Target, a MarR family protein from Paenibacillus sp. yr247: MKYGIDGIGTSHGDIIYALFKKPRLTMADISKGINKDKSTVTALVDKLVRLGYVTKERDKEDTRVVYVALTHKGSELKPIFESISKEMLDVFYLKNL

Starting design, a 94-residue minibinder: MSAEERRRAARRLLRVIFEFAEFFGGDDDDEDEEALRYLRRFPLSELERILAKNFSRLRREFREYMKKQGSGILSPPTHSKILKTVFRVVRREQ

Co-folded model of the target and the binder:
Amino acid sequence: MKYGIDGIGTSHGDIIYALFKKPRLTMADISKGINKDKSTVTALVDKLVRLGYVTKERDKEDTRVVYVALTHKGSELKPIFESISKEMLDVFYLKNL
Amino acid sequence: MSAEERRRAARRLLRVIFEFAEFFGGDDDDEDEEALRYLRRFPLSELERILAKNFSRLRREFREYMKKQGSGILSPPTHSKILKTVFRVVRREQ
């Protein structure tokens, strides 16, 4: 793996991307945002936790609420995502001299 | 676009698709993972040939999609749209 990332699917990337925009989201927020059911989101988030990209924290007032946030490792993916995004836009919009 | 420019653009597109996919490999339960698995069955040179042949269509579809989104920043959903479009093009050339 060029970027040292293994076993992450595109839905994991959707979660990480959402967290670039809003650095703390509930599991419900993620489920709605990526249009996946709760059990699927739980599995995705748990893998991201195991790999060190996000943390989970249960709300003290409402134990049904679980917050997900990027770790430092997770936040370091942002310039990589942006670089890849720029390259794809260049392919389709800019003249390649 | 010249044939050489299309070939170069196709190589760049394939690099982007598979480099972005390196973040997202190994999950069999995702439509995007199925598309990537299918594309990986082909030699890169064959994918390059097919994409170069169809580059005008790919560019037109991407640009139309981006107009609907109103954003210049590529997101995972936009990558997913391009991946699925590439999947359909390659599958049709079968």
């Amino acid at each position: 793996m060029k970027y040292g990332i293994d076993g992450i699917g595109t839905s994991h990337g959707d979660i990480i991307y959402a967290l670039f925009k809003k650095p703390r989201l509930t599991m419900a927020d993620i489920s709605k945002g990526i249009n996946k059911d709760k059990s699927t989101v739980t599995a995705l988030v748990d893998k991201l936790v195991r790999l060190g990209y996000v943390t989970k924290e249960r709300d003290k007032e409402d134990t049904r609420v679980v917050y997900v946030a990027l770790t430092h490792k997770g936040s370091e993916l942002k310039p990589i995502f942006e670089s890849i995004s720029k390259e794809m836009l260049d392919v389709f919009y800019l003249k390649n001299l | 676009m010249s044939a050489e420019e299309r070939r170069r653009a196709a190589r760049r597109l394939l690099r982007v698709i598979f480099e972005f996919a390196e973040f997202f490999g190994g999950d069999d339960d995702d439509e995007d993972e199925e598309a990537l698995r299918y594309l990986r069955r082909f030699p890169l040179s064959e994918l390059e040939r097919i994409l170069a042949k169809n580059f005008s269509r790919l560019r037109r579809e991407f640009r139309e999609y981006m107009k609907k989104q109103g954003s210049g920043i590529l997101s995972p959903p936009t990558h997913s749209k391009i991946l699925k479009t590439v999947f359909r093009v390659v599958r049709r050339e079968q």

The site comprised the target's N-terminal region, from Tyr3 to Tyr17, and a largely hydrophobic stretch from Leu77 to Tyr93. The binder's first helix lay against both, its third helix met target Leu89 to Tyr93, and its fourth helix and the preceding loop reached target Tyr17 and Met88. All structures and binding outcomes here were predicted by computer, and none was measured.

## Design 1: Q69M, L74P

Binder Gln69 had no steady contact, while Leu74 touched target Ser85 and Met88 and hydrogen-bonded to Ser85 through its backbone. The pair was computed to be strongly favorable and gave the new working design. Pro74 kept these contacts and added target Leu89, while Met69 made no steady contact. Proline may have stiffened the loop in a useful shape, though neither edit was tested alone.

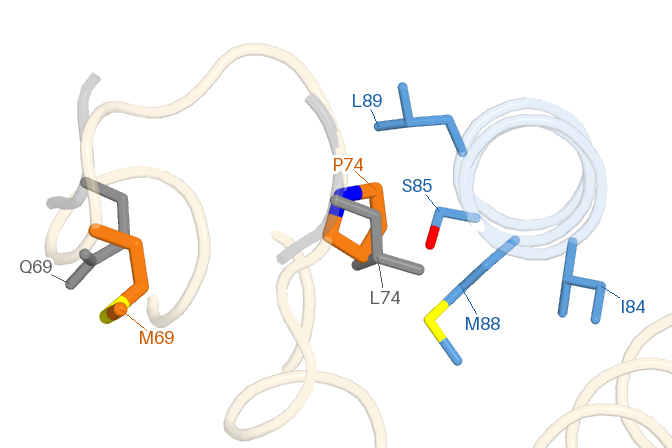
L74P and Q69M near target Ser85, Met88 and Leu89, with old side chains gray, new ones orange and target residues blue. The close-ups each come from a single predicted structure, whose polar contacts are dashed; the discussion ignores those that don't recur across predictions.

## Design 2: I82V

Binder Ile82 rested against target Met88 and Phe92. Shortening it was computed to be unfavorable, and the working design stood. Val82 reached only Met88; one methyl group smaller, it probably filled this hydrophobic patch less well.

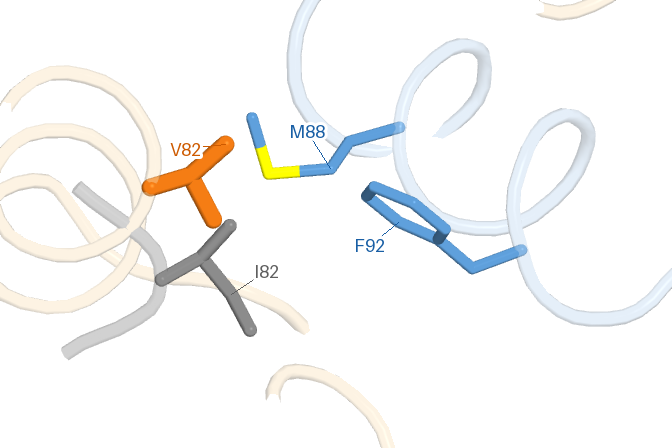
I82V beside target Met88 and Phe92.

## Design 3: F55L, G72P, P76G

Binder Phe55 covered target Val91, Phe92 and Leu94, Gly72 grazed target Leu89, and Pro76 sat against target Gly13, Asp14, Tyr17 and Phe81. The set was computed to be strongly unfavorable and was dropped. No reliable complex emerged. Lost packing or altered backbone flexibility could each have been responsible.

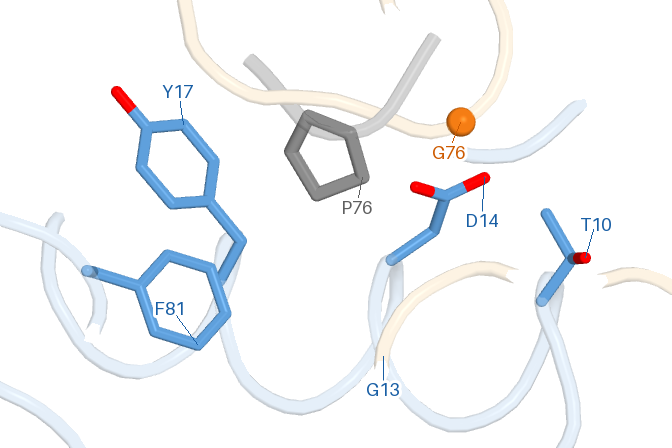
P76G with target Thr10, Gly13, Asp14, Tyr17 and Phe81.

## Design 4: A9L, V16T

Binder Ala9 only brushed target Val91, and Val16 contacted target Glu87 and Met88. Together the edits were computed to be about neutral, and neither was kept. Leu9 packed against Val91, while Thr16 met target Ile84 and Met88. A hydrophobic gain may have offset the cost of a polar hydroxyl.

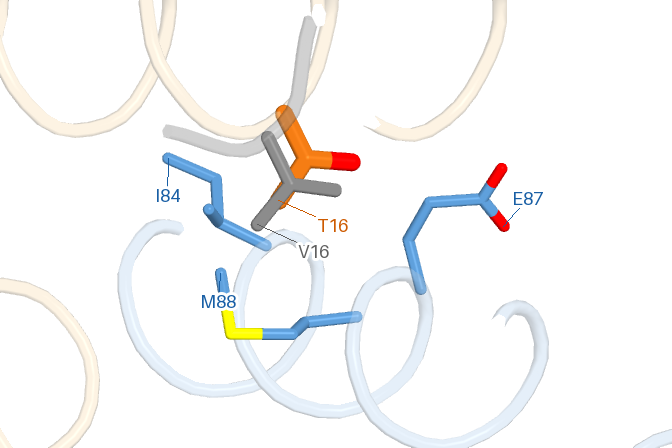
V16T beside target Ile84, Glu87 and Met88.

## Design 5: F24G, R63A

Binder Phe24 lay against target Leu77 and Phe81; Arg63 touched target Tyr93 and hydrogen-bonded to the Phe92 backbone. Truncating both was computed to be highly unfavorable, so the working design remained. The binder could not be placed with confidence, plausibly because packing was removed at both ends of the site.

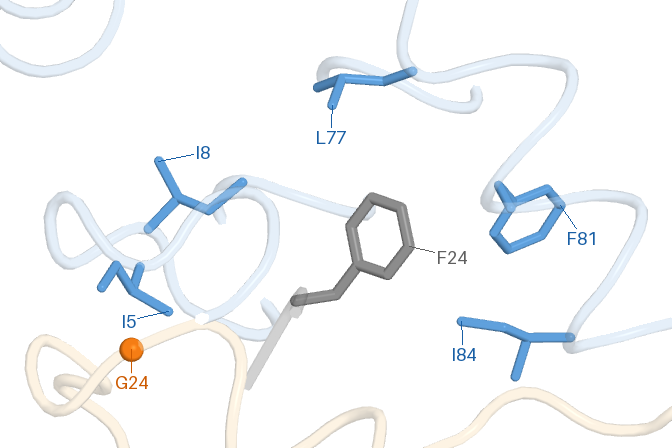
F24G, overlaid on the earlier pose, with target Ile5, Ile8, Leu77, Phe81 and Ile84.

## Design 6: L13I, S71M

Binder Leu13 touched target Phe92, and Ser71 had no lasting contact. These edits were computed to be strongly unfavorable and were discarded. The model found no dependable pose. Isoleucine branches nearer the backbone than leucine and may have fitted poorly, but the effect of Met71 could not be separated.

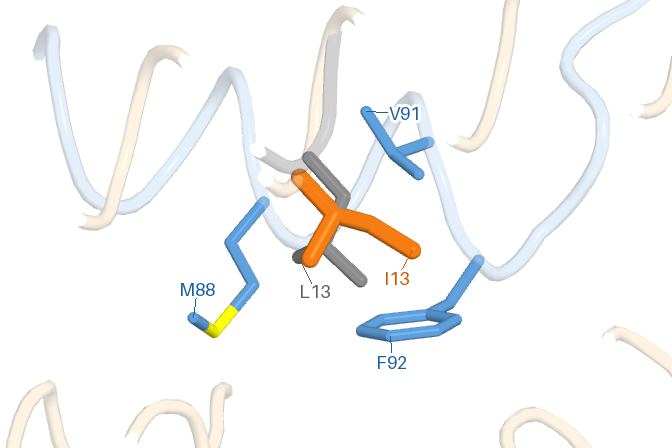
L13I, overlaid on the earlier pose, with target Met88, Val91 and Phe92.

## Design 7: L13Q, F24Q, L58M

Binder Leu13 and Leu58 both met target Phe92, while Phe24 contacted target Leu77 and Phe81. The combination, computed to be highly unfavorable, was not kept. Its binding mode was uncertain. Polar glutamines probably made poor partners for these hydrophobic surfaces.

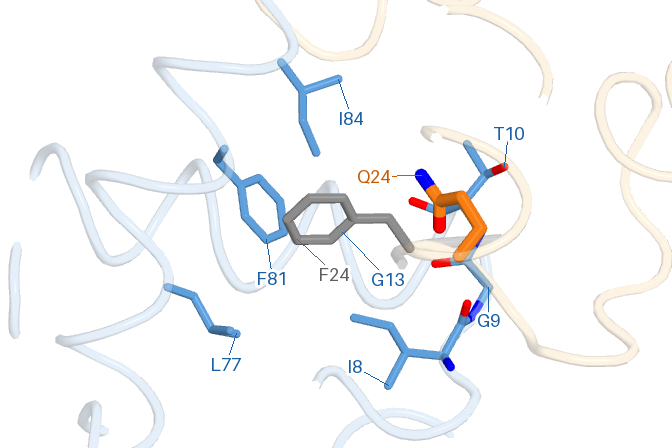
F24Q with target Ile8, Gly13, Leu77 and Phe81.

## Design 8: G26L, H79I

Binder Gly26 shared a backbone hydrogen bond with target Ile8. Binder His79 touched target Ile84 and Met88 and hydrogen-bonded to Ser85. Replacing both was computed to be unfavorable, leaving the working design in place. Leu26 only skimmed target Gly7 and Ile8, and Ile79 retained just Met88. The lost hydrogen bonds likely outweighed the added hydrophobicity.

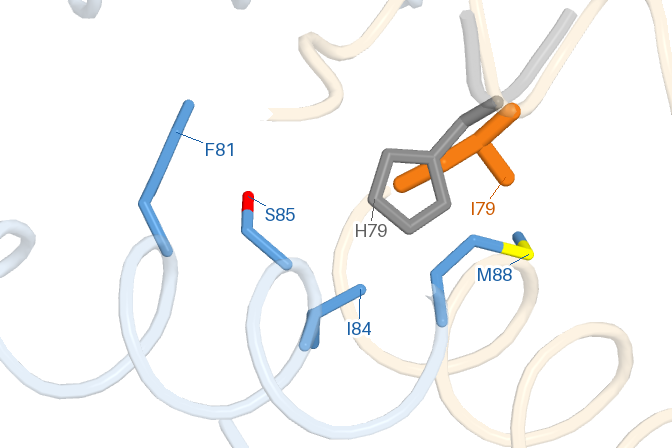
H79I with target Phe81, Ile84, Ser85 and Met88.

## Design 9: F20R, R63N

Binder Phe20 packed against target Phe81 and Ile84, and Arg63 engaged the target's Phe92 backbone and Tyr93. This pair was computed to be strongly unfavorable and was set aside. Arg20 touched target Thr10 instead, while Asn63 contacted and hydrogen-bonded to Tyr93. A charge facing the hydrophobic patch seemed the likelier cause.

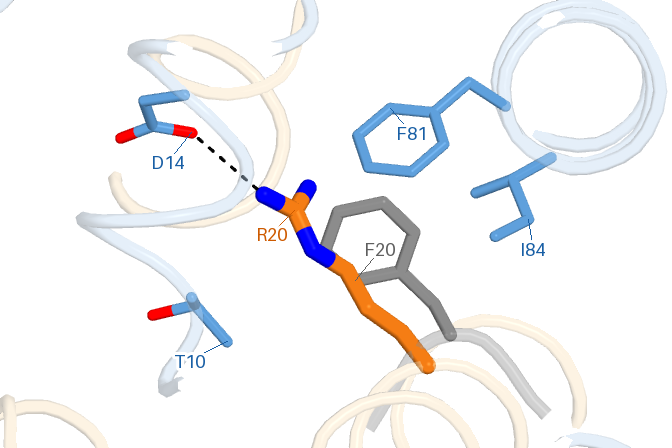
F20R with target Thr10, Asp14, Phe81 and Ile84.

## Design 10: F18A, F23I, D27E

Binder Phe18 and Asp27 had no steady contacts, and Phe23 touched target Tyr3 and Ile80. The edits were computed to be favorable, and all entered the working design. Ala18 stayed clear, Ile23 kept Ile80, and Glu27 formed a salt bridge with target Lys47. Binder Phe24 also gained target Ile8 and Gly13, perhaps given room by its smaller neighbor. No single edit could be credited.

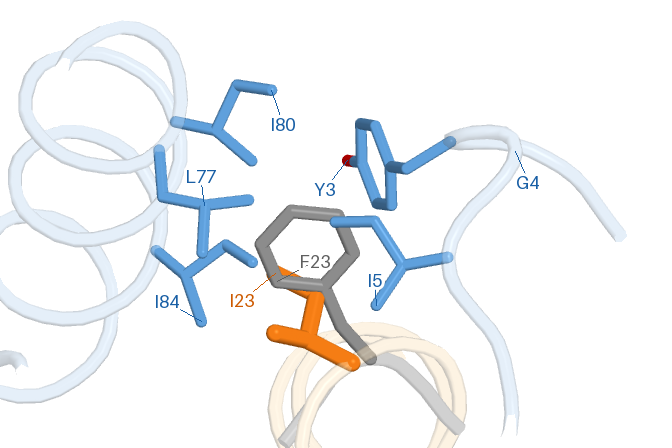
F23I with target Tyr3, Ile5, Leu77, Ile80 and Ile84.

## Design 11: V16T

Binder Val16 contacted target Glu87 and Met88. On its own, this edit was computed to be unfavorable and was not adopted. Thr16 again met target Ile84 and Met88, and the binder's salt bridge to target Lys47 disappeared. Threonine resembles valine in shape, so its hydroxyl probably suited these nonpolar neighbors poorly, consistent with offsetting effects in design 4.

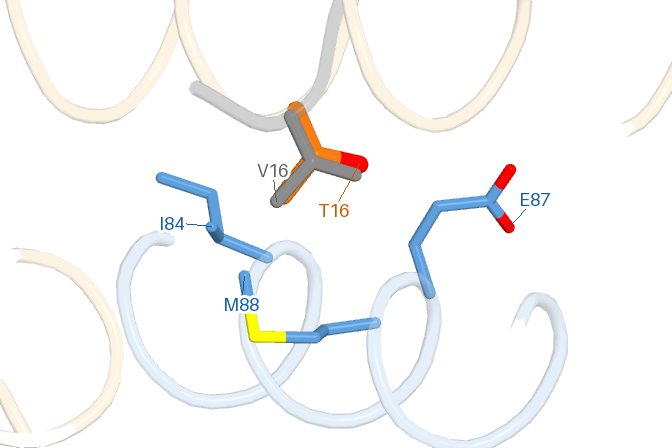
V16T next to target Ile84, Glu87 and Met88.

## Design 12: F24L, I82V

Binder Phe24 touched target Ile8, Gly13 and Phe81, while Ile82 now contacted only target Met88. The smaller side chains were computed to be unfavorable, and the working design was retained. Leu24 reached only target Gly9, whereas Val82 touched Met88 and target Phe92. Losing the aromatic ring may have mattered, although I82V had also been unfavorable alone.

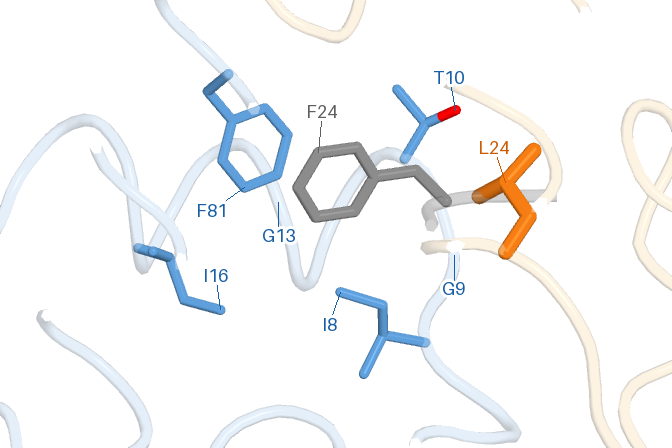
F24L with target Ile8, Gly9, Gly13 and Phe81.

## Design 13: L13M, E27L, R59F

Binder Leu13 and Arg59 lay against target Phe92, and Glu27 paired with target Lys47. Computed to be strongly unfavorable, the set was abandoned. Met13 added target Val91, Phe59 added target Tyr93, and Leu27 traded the salt bridge for target Gly7 and Ile8. Binder Phe20 lost target Phe81, so the new packing may have displaced the first helix.

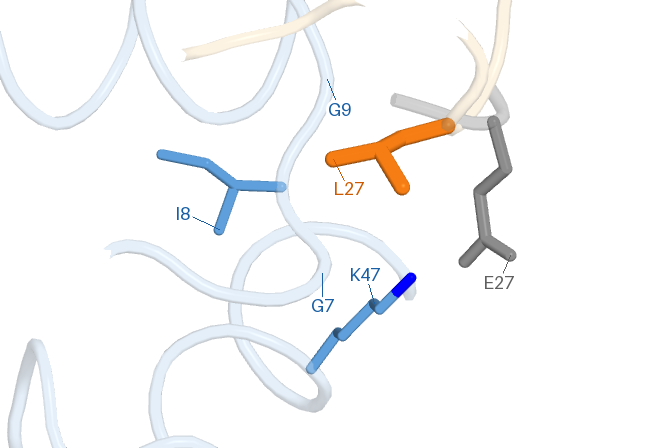
E27L with target Gly7, Ile8, Gly9 and Lys47.

## Design 14: M1Y, I23W, P76I

Binder Met1 had no steady contact, Ile23 touched target Ile80, and Pro76 met target Gly13, Tyr17 and Phe81. The larger residues were computed to be highly unfavorable and were not carried forward. Tyr1 hydrogen-bonded to the target backbone at Val91 and Leu94, and Trp23 added target Ile5 and Ile84. Ile76 gained target Thr10 but lost Tyr17. Bulk probably disturbed the fit, as binder Phe20 again left target Phe81.

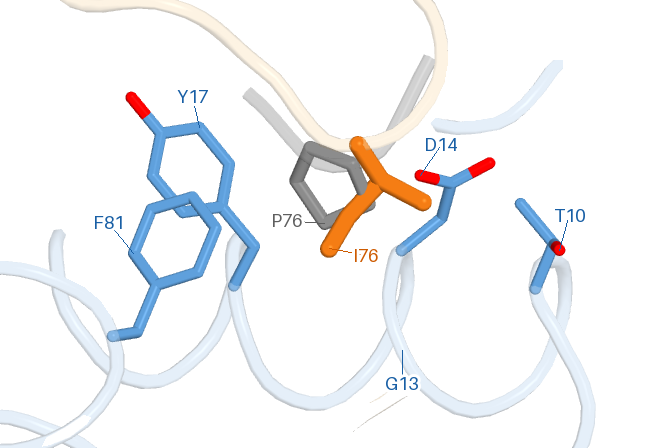
P76I with target Thr10, Gly13, Asp14, Tyr17 and Phe81.

## Design 15: P77S

Binder Pro77 rested against target Asp14. This single edit was computed to be favorable and joined the working design. Ser77 hydrogen-bonded to Asp14 through both backbone and side chain. Proline lacks an amide hydrogen and a hydroxyl, so supplying these donors to the carboxylate likely explained the gain, which came despite losing the salt bridge to target Lys47.

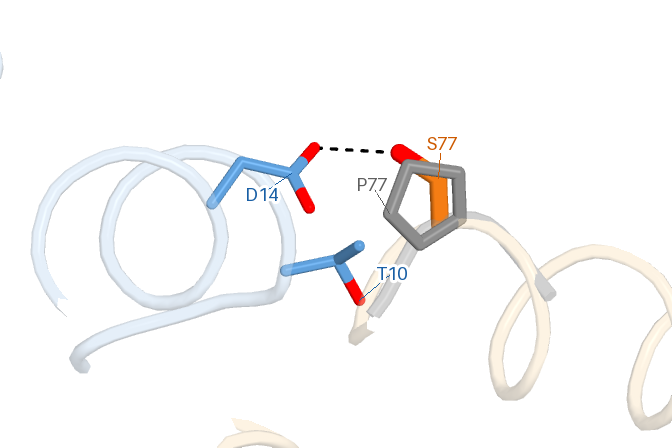
P77S beside target Thr10 and Asp14.

## Design 16: A9L, M69Q

Binder Ala9 lightly touched target Val91, and Met69 had no steady contact. The pair was computed to be favorable and became the working design. Leu9 packed against Val91, while the restored Gln69 grazed target Tyr17. Better hydrophobic coverage by leucine would fit design 4 too, although A9L was never isolated. The reversal also hinted that Pro74 had driven the gain in design 1.

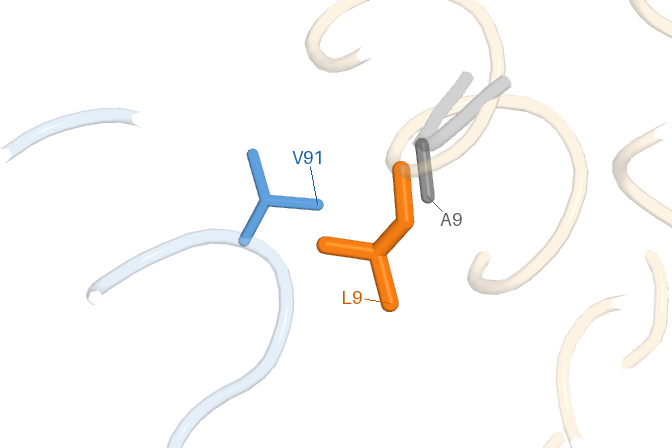
A9L beside target Val91.

## Design 17: E19F, F55G

Binder Glu19 touched target Ile84, and Phe55 covered target Val91 and Phe92. These edits were computed to be unfavorable, and the working design stood. Phe19 still met Ile84, but Gly55 made no steady contact. Removing the ring at position 55 probably cost packing, and glycine may also have loosened the helix.

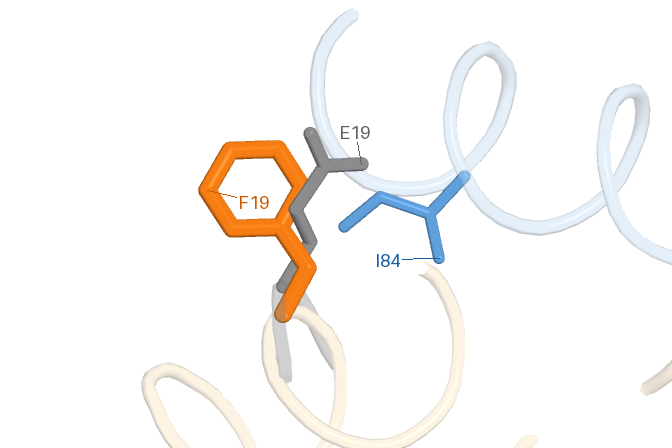
E19F beside target Ile84.

## The resulting binder

Design 16 was the best overall, carrying A9L, F18A, F23I, D27E, L74P and P77S. Its interface was modelled with confidence, and its predicted binding was far better than the starting design's.

Final sequence: MSAEERRRLARRLLRVIAEFAEIFGGEDDDEDEEALRYLRRFPLSELERILAKNFSRLRREFREYMKKQGSGIPSPSTHSKILKTVFRVVRREQ

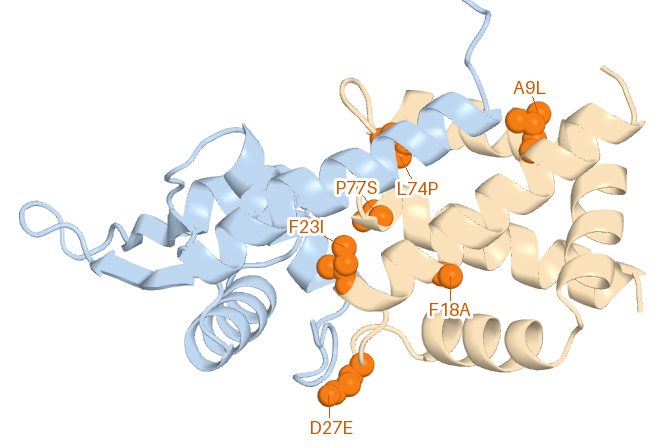
The final complex, with the target pale blue, the binder pale orange and side chains that differ from the start as orange spheres.

## What the predictions favored

The predictions favored well-fitted hydrophobic packing along the target's Ile80 to Phe92 stretch. Aromatic binder residues at 20 and 24 met target Phe81, with isoleucine at 23 against Ile80. Binder Leu9, Leu13, Phe55, Leu58 and Phe62 covered target Val91 or Phe92, and Val16 and Ile82 met target Met88. Single edits supported valine over threonine at 16 and isoleucine over valine at 82; most other preferences rested on combined edits.

The favored binder also had prolines at 74 and 76, against target Leu89 and Tyr17 respectively, and well-placed hydrogen bonds: binder Gly26 to the target Ile8 backbone, His79 to target Ser85 and, best supported, Ser77 to target Asp14. Its salt bridge to target Lys47 appeared dispensable. The predictions argued against polar or charged residues facing the hydrophobic patches, against shrinking the aromatic side chains at binder 24 and 55, and against adding bulk that made new contacts at the expense of existing ones.